# Fitting a nanobody to RlpA

The starting design is a 120-residue nanobody that sits against the endolytic peptidoglycan transglycosylase RlpA, from Gammaproteobacteria, using its CDR loops and part of its framework. Every structure and effect described here comes from computation, not from experiment.

Target sequence: MNNNRLSFLPAFGLFAFLLSGCANNSRYADKYDSAPTRPPTLLEQQDPEVTNDPIGRGNLPYEVFGKSYTPMTERKPFSQKGTASWYGKKFHGHLTSNGEIYNMFGMSAAHKTLPLPSYVKVTNLANNKTAVVRVNDRGPFHGDRIIDLSYAAAFKLGVYDTGTARVKVELIIPDQEPYIPEQSLYQVALHGFSDEGSANESLKGLTLMLNQDAKVLAKDNTHKVVFGPFKQKNDANELLQKIKEFGYESVAIESVLAP

Starting nanobody: QVQLQESGGGLVQPGGSLRLSCAASGSFNYIIVAGWYRQAPGKQREQVATIEATGRTNYADSVKGRFTISRDNAKNTVYLQMNSLKPEDTAVYYCNALFLLLDLRAESSWGQGTQVTVSS

Computed backbone of the complex, before any changes:
């Protein structure tokens, strides 16, 4: 018996009745999956600062395609050679497996079993270029590929030009004590709902139009539709502007503490 | 709980076409990766095609150029368009997917299967 709510499909059926006349094009197309129109900047390609984050969500054992995976429960010496690829064009703005937001211009990666989050040094064995990336996602799940790189990381390593490359992946073990950086995340909150029903209708419509997941939160008999959280305020502000363009006035960016 | 239900199987003549659907239900953020597998009588289950949330696809050599996997995230449905069907494609076809749940755990599920029979 699975642990989720029984039979609750997202109410796309009900939402489709409300929007049936407008569904000529898929509203769920990734807004960035038509390929990046610019290279990443030099700043975007800088190695990230390595932090000693707690091993968080996305680290329980899992199974897919008949194979079991047991993520490492601690950071210890790890080195792996294999084929790297990079994220396809449709994932920008989606939640990663540890709950972060994939930014194709950030230095990040997916791995099947490394702790999330972790930092690895990736070396392209054909050209000896190196980069540090934050592993915050699970995958790839095809072939003998060992790591999927972000667009920026693939560009820096020369993997974008070739599509794939043989790499060496080495886990970086931080030498400071574990510390959760106290940082604000950002969410976009749409207020003004007197009941859960009206909030849910707006959530369904906005999720479809924006291709962004959202939640309804309730407190003290009020409701709001919340998108995010976002690690960078600029990402939240871009979404805020789009929501305002749809005619919503009671929308704001809120700082929230990281969990 | 997350569930998958296949549909679209049936009997078809060689050279014909079928479109399989795999509808996902339950509470989840999105499908991380999904795939179609098949099992002929007396044989092991084999991978046919996979599709990732990024849109990246992969195919078994035996079906490349004939089969196309796709996904419609609005309908939480994964499709397998099968063209130029051969008797060797006769099997029970299964959908498998890995979900990112609302609490950010990853959970997989298999469908019950749909029979595809290719014979004259």
């Amino acid at each position: 018996m699975n642990n989720n709510r029984l039979s609750f499909l997202p109410a796309f059926g009900l939402f489709a009745f409300l929007l049936s006349g407008c569904a000529n094009n898929s509203r769920y197309a990734d807004k960035y999956d038509s390929a990046p129109t610019r290279p990443p900047t030099l700043l975007e390609q800088q190695d990230p600062e390595v932090t000693n984050d707690p091993i968080g969500r996305g680290n329980l054992p899992y199974e897919v395609f008949g194979k079991s995976y047991t993520p490492m429960t601690e950071r210890k010496p790890f080195s792996q050679k294999g084929t790297a690829s990079w994220y396809g064009k449709k994932f920008h703005g989606h939640l990663t497996s540890n709950g972060e937001i994939y930014n194709m211009f950030g230095m990040s990666a997916a791995h099947k079993t490394l702790p999330l989050p972790s930092y690895v040094k990736v070396t392209n064995l054909a050209n000896n270029k190196t980069a540090v990336v934050r592993v915050n996602d699970r995958g790839p799940f095809h072939g003998d590929r060992i790591i999927d790189l972000s667009y920026a990381a693939a560009f820096k390593l020369g993997v974008y030009d070739t599509g794939t490359a043989r790499v060496k992946v080495e886990l970086i073990i931080p030498d400071q004590e574990p510390y959760i950086p106290e940082q604000s995340l950002y969410q976009v909150a749409l207020h003004g709902f007197s009941d859960e029903g009206s909030a849910n209708e707006s959530l369904k419509g906005l999720t479809l139009m924006l291709n962004q997941d959202a939640k309804v939160l309730a407190k003290d008999n009020t409701h709001k539709v919340v998108f995010g959280p976002f690690k960078q305020k600029n990402d939240a502000n871009e979404l805020l502007q789009k929501i305002k363009e749809f005619g919503y006035e009671s929308v704001a960016i809120e700082s929230v503490l990281a969990p | 709980q997350v569930q998958l239900q296949e549909s679209g199987g049936g009997l078809v003549q060689p050279g014909g076409s079928l479109r399989l659907s795999c509808a996902a239900s339950g509470s989840f953020n999105y499908i991380i990766v999904a795939g179609w597998y098949r099992q002929a009588p007396g044989k092991q289950r084999e991978q046919v095609a996979t599709i990732e949330a990024t849109g990246r696809t992969n195919y078994a050599d035996s079906v490349k150029g004939r089969f196309t996997i796709s996904r419609d995230n609005a309908k939480n449905t994964v499709y397998l368009q099968m063209n130029s069907l051969k008797p060797e494609d006769t099997a029970v076809y299964y959908c498998n997917a890995l979900f990112l749940l609302l609490d950010l755990r990853a959970e997989s599920s298999w469908g019950q299967g749909t029979q595809v029979t290719v014979s004259s």

Numbering runs sequentially along each chain, not by an antibody scheme. RlpA's F65 lies among the nanobody's V33, Y37, T50, N96 and W110. In CDR1, Y30 rests on the target's F91 and L95; in CDR2, R56 forms a salt bridge with target D148; and CDR3 reaches across the target's Y62 to V64 strand. Each variant is built on, and compared with, the best design so far, called the parent sequence.

## Across the CDR loops

For predicted binding to RlpA, is the L98V variant an upgrade or a downgrade? A large downgrade. L98 in CDR3 nestles against the target's Y62, V64 and F141, and with valine the nanobody finds no reliable pose. The shorter side chain probably cannot span this hydrophobic patch.

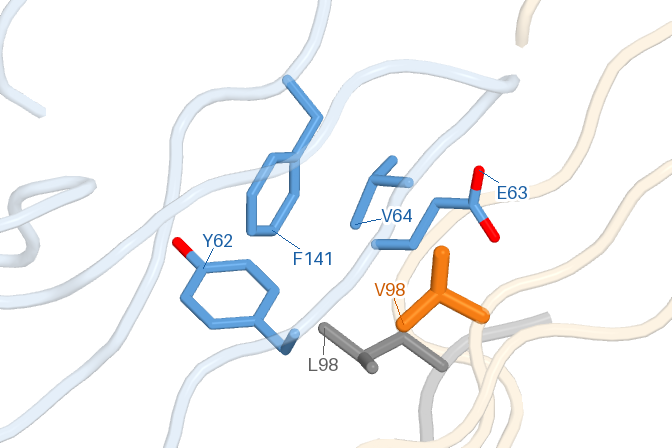
L98V beside target Y62, V64 and F141, with the old side chain gray, the new one orange and target residues blue. Each close-up shows one of several predicted models, with close polar atoms joined by dashes; a bond that most other predictions lack is treated as absent in the text.

So if we introduce G55N, does predicted binding go down? No, it holds steady. The pose shifts, but asparagine, like glycine, only grazes the target's K90 from CDR2. The parent sequence keeps G55.

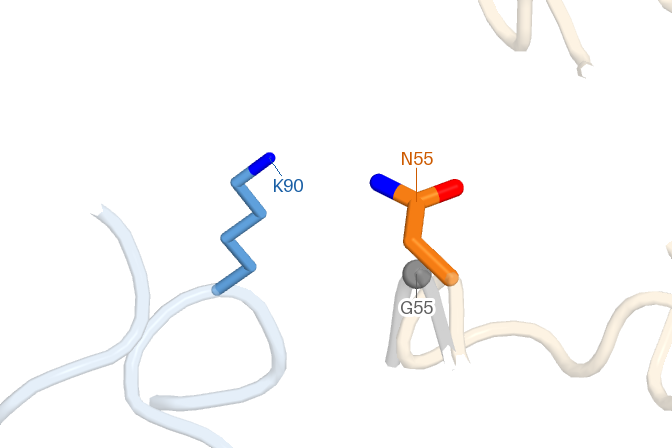
G55N next to target K90.

Is Y30L + V33W predicted to improve on the parent sequence? No, it is a big step backward. In CDR1, Y30 lies against target F91 and L95 and hydrogen-bonds to the L95 backbone, while V33 touches target F65 and F141. The variant has no dependable placement. Tryptophan may crowd those rings, or the tyrosine may be missed; the pair cannot tell us which.

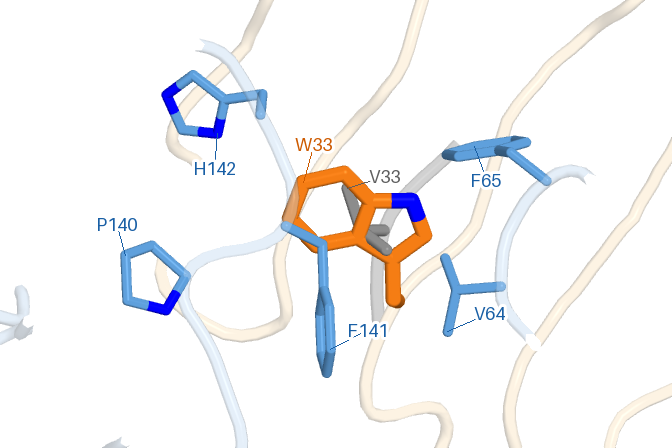
V33W among target F65, P140 and F141.

In what direction, if any, does L100Y move modelled binding? Sharply downward. L100 in CDR3 only brushes the target's L95, T96 and S97, yet tyrosine leaves the pose uncertain. Such light contact does not explain the loss, though the ring may lack room.

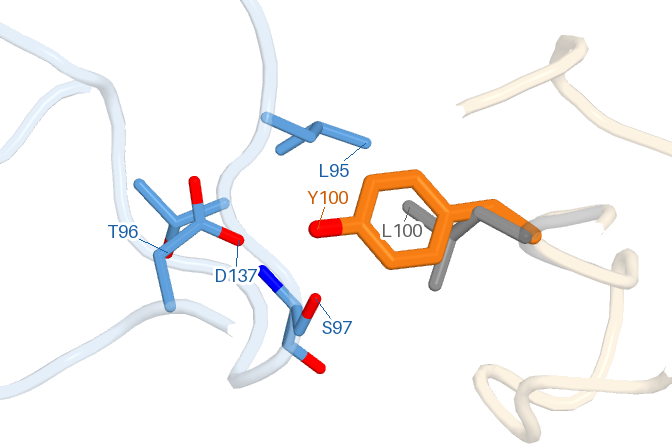
L100Y, laid onto the parent's pose, near target L95, T96, S97 and D137.

Is A34M an upgrade or a downgrade for computed binding? A severe downgrade. A34 in CDR1 sits at the edge of target F65, and the methionine variant gives no convincing complex. A long side chain plausibly disturbs the cluster around that ring.

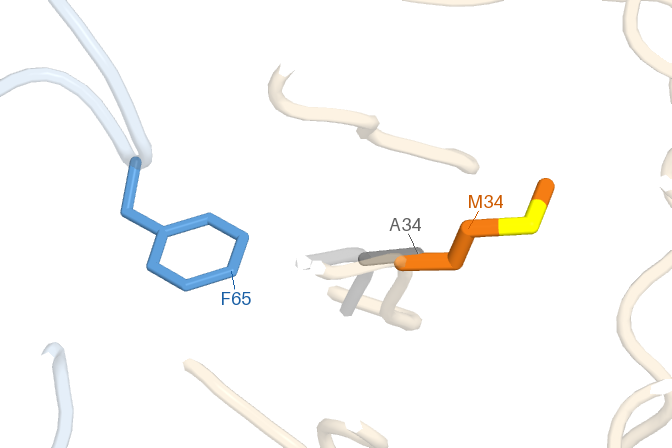
A34M, laid onto the parent's pose, beside target F65.

If we introduce G55R + D103Y, does predicted binding fall? Yes, steeply. G55 skims target K90, D103 in CDR3 skims target R57, and the variant cannot be placed with confidence. Adding a positive charge and removing a negative one near these basic residues could both hurt, but neither change is tested alone.

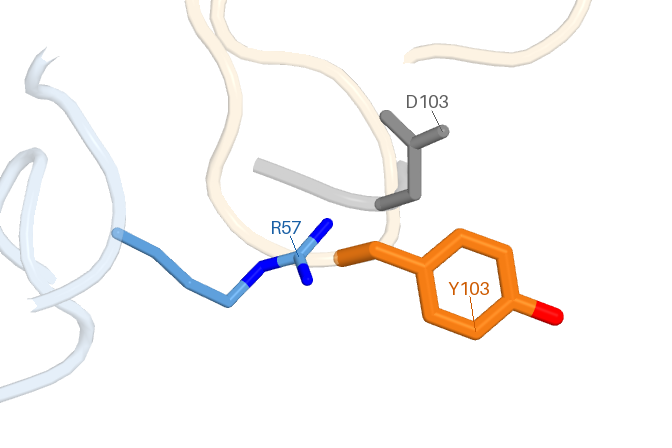
D103Y next to target R57.

## Around RlpA's L95

Is L104F expected to improve on the parent sequence? Yes, it is an improvement. L104 in CDR3 rests on target G99, and phenylalanine keeps that contact while reaching R57 and L95 too. A broad ring likely covers more of this surface, including the nonpolar stem of the arginine. L104F is carried forward.

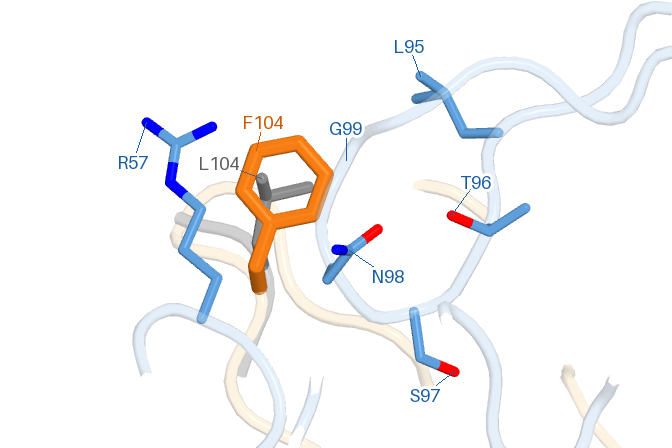
L104F with target R57, L95 and G99.

Which way, if any, does Y30R + N58D move predicted binding? Upward. R30 retains the contact with target F91 and the hydrogen bond to the L95 backbone, and trades packing against L95 for a salt bridge with D137. In CDR2, D58 touches and hydrogen-bonds to target H142 as N58 does, while T54 loses its packing against target F91. The salt bridge is a tempting explanation, but the credit cannot be divided. Both changes join the parent sequence.

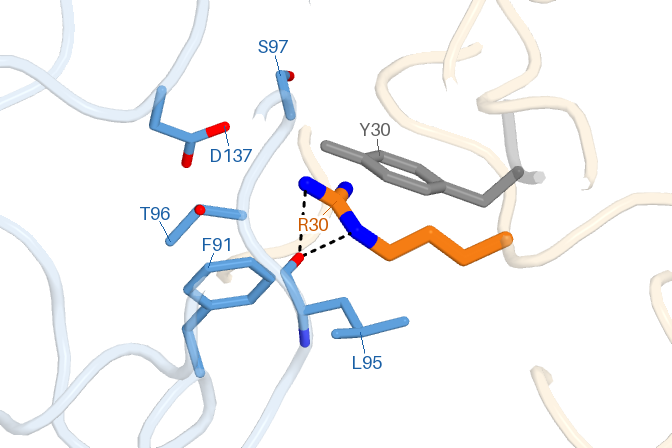
Y30R with target F91, L95 and D137.

For modelled binding, is L102H an upgrade or a downgrade? Neither; it is a sideways move. Neither side chain at this CDR3 position makes lasting contact with RlpA. The nanobody's N29 slips off target L95 at no evident cost, and the parent sequence stays.

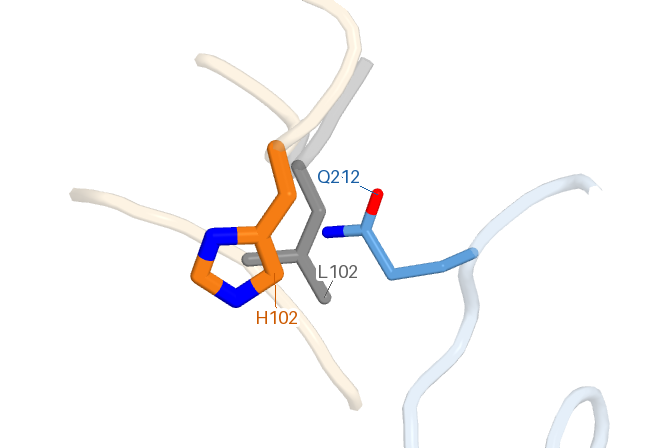
L102H and target Q212, with the parent laid onto the variant's pose.

So with N29L + F104H, does predicted binding go down? Yes, it drops a long way. Position 29 in CDR1 meets target L95 either way. But where F104 presses against target R57, L95, N98 and G99, histidine makes only glancing contacts in that area. The smaller, more polar ring is the likelier cause.

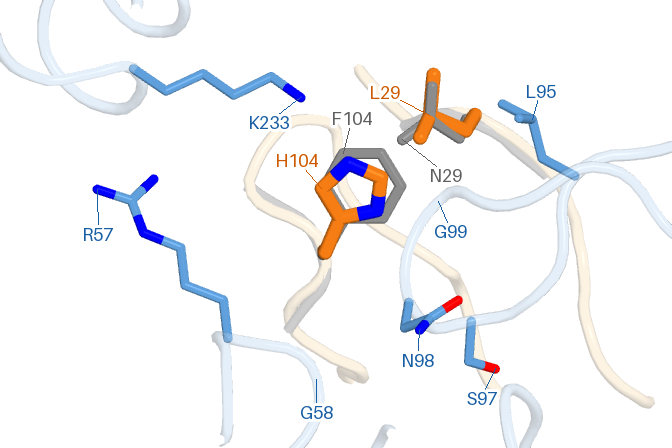
N29L + F104H near target R57, L95 and G99, with the parent laid onto the variant's pose.

## The F91 helix and the Y62 strand

Is T54G + A106L predicted to beat the parent sequence? Yes, it comes out ahead. In CDR2, T54 leans on target Y87, whereas glycine just brushes K90 and F91. In CDR3, L106 keeps alanine's contact with target Y62 and extends to R138. Leucine's reach may help, as may glycine's flexibility, and the two are carried forward together.

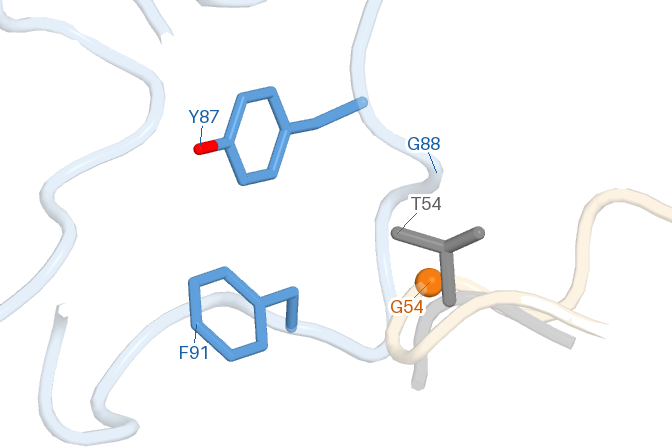
T54G beside target Y87, G88 and F91.

In what direction, if any, does N96L + A97V move computed binding? Downward. In CDR3, L96 still touches target F65 but loses asparagine's hydrogen bond to its backbone, and position 97 stays out of steady contact. L98 also loses its packing with target Y62, and W110 with target F65. The amide may hold this region in register, although A97V could disturb it too.

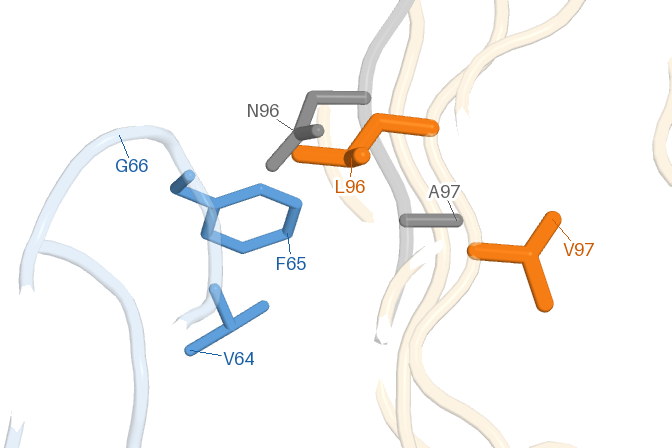
N96L + A97V near target V64, F65 and G66.

Is G54V + F104R a predicted upgrade or downgrade? A downgrade. V54 settles against target F91, while R104 touches target R57, N98 and G99 but misses L95. The nanobody's E52 and T57 gain hydrogen bonds to target H142, but N29 loses its packing with target L95 and R56 its bond to target S85. A positive charge beside target R57 may be costly, though the mixed contacts leave the cause open.

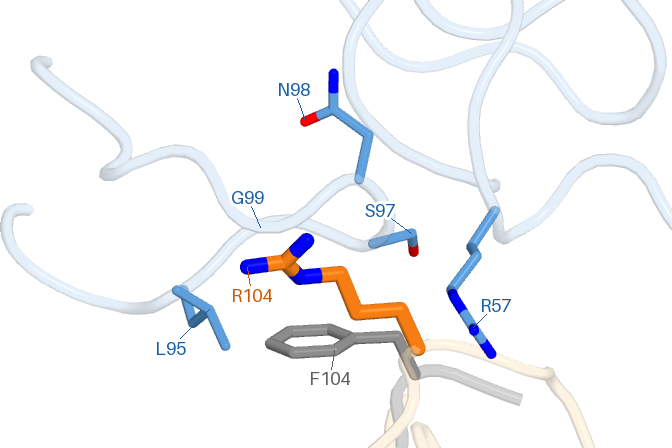
F104R with target R57, L95, N98 and G99.

## CDR1 beside L95 and F65

If we introduce N29L alone, does predicted binding drop? No, it stays about level. Leucine touches target L95 more lightly than asparagine does, and the change is not kept. This points to F104H as the trouble in N29L + F104H, although the parent sequence has since changed.

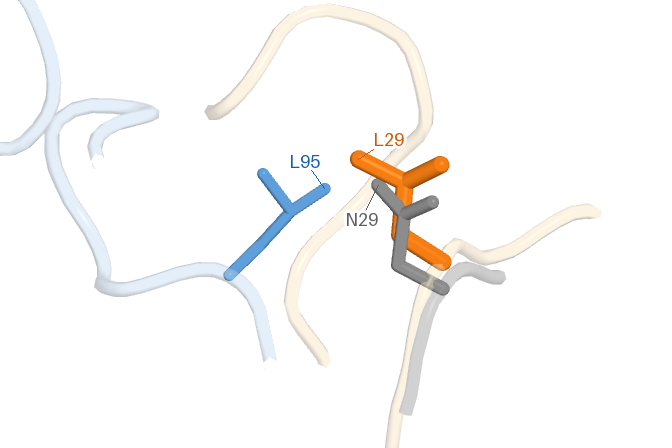
N29L next to target L95.

Is A34T predicted to be an improvement on the parent sequence? No, they are roughly equal. Threonine, like alanine, hardly meets target F65. Elsewhere, E52 gains contact with target P140 and D58 a salt bridge with target R145, without clear benefit, so A34 stays. The position seems to have room for threonine but not methionine.

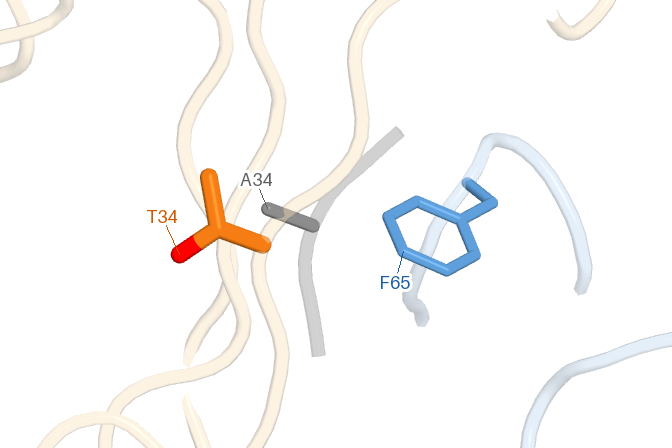
A34T beside target F65.

## The whole interface

The best design carries Y30R + T54G + N58D + L104F + A106L. It has a confidently modelled interface and is predicted to bind far better than the starting nanobody.

Its sequence: QVQLQESGGGLVQPGGSLRLSCAASGSFNRIIVAGWYRQAPGKQREQVATIEAGGRTDYADSVKGRFTISRDNAKNTVYLQMNSLKPEDTAVYYCNALFLLLDFRLESSWGQGTQVTVSS

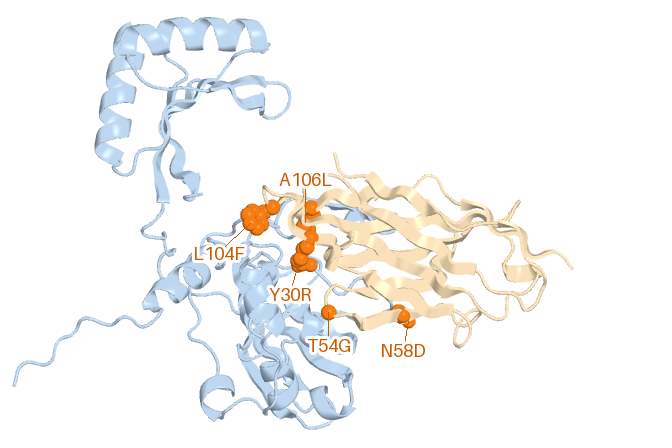
The final complex, with RlpA pale blue, the nanobody pale orange and side chains that differ from the start as orange spheres.

The predictions favor a snug, mostly hydrophobic center. The nanobody's V33, Y37, T50 and W110 surround target F65, N96 bonds to its backbone, and a leucine at 98 spans target Y62, V64 and F141. Beside that center, they favor a nonpolar aromatic ring at 104 to cover target R57, L95 and G99.

Around the edge, the favored design pairs R30 with target D137, R56 with D148 and D58 with H142. It also has glycine at 54, and leucine at 106 against target Y62 and R138. R56 is never varied, and the others are supported only as paired changes.

Positions 29 and 102 tolerate the replacements tried, and 55 accepts asparagine. The predictions argue against shortening L98, a long side chain at 34 or tyrosine at 100. On the weaker evidence of pairs, they also disfavor histidine or arginine at 104, tryptophan at 33, losing the amide at 96, and a more positive surface facing the target's K90 and R57.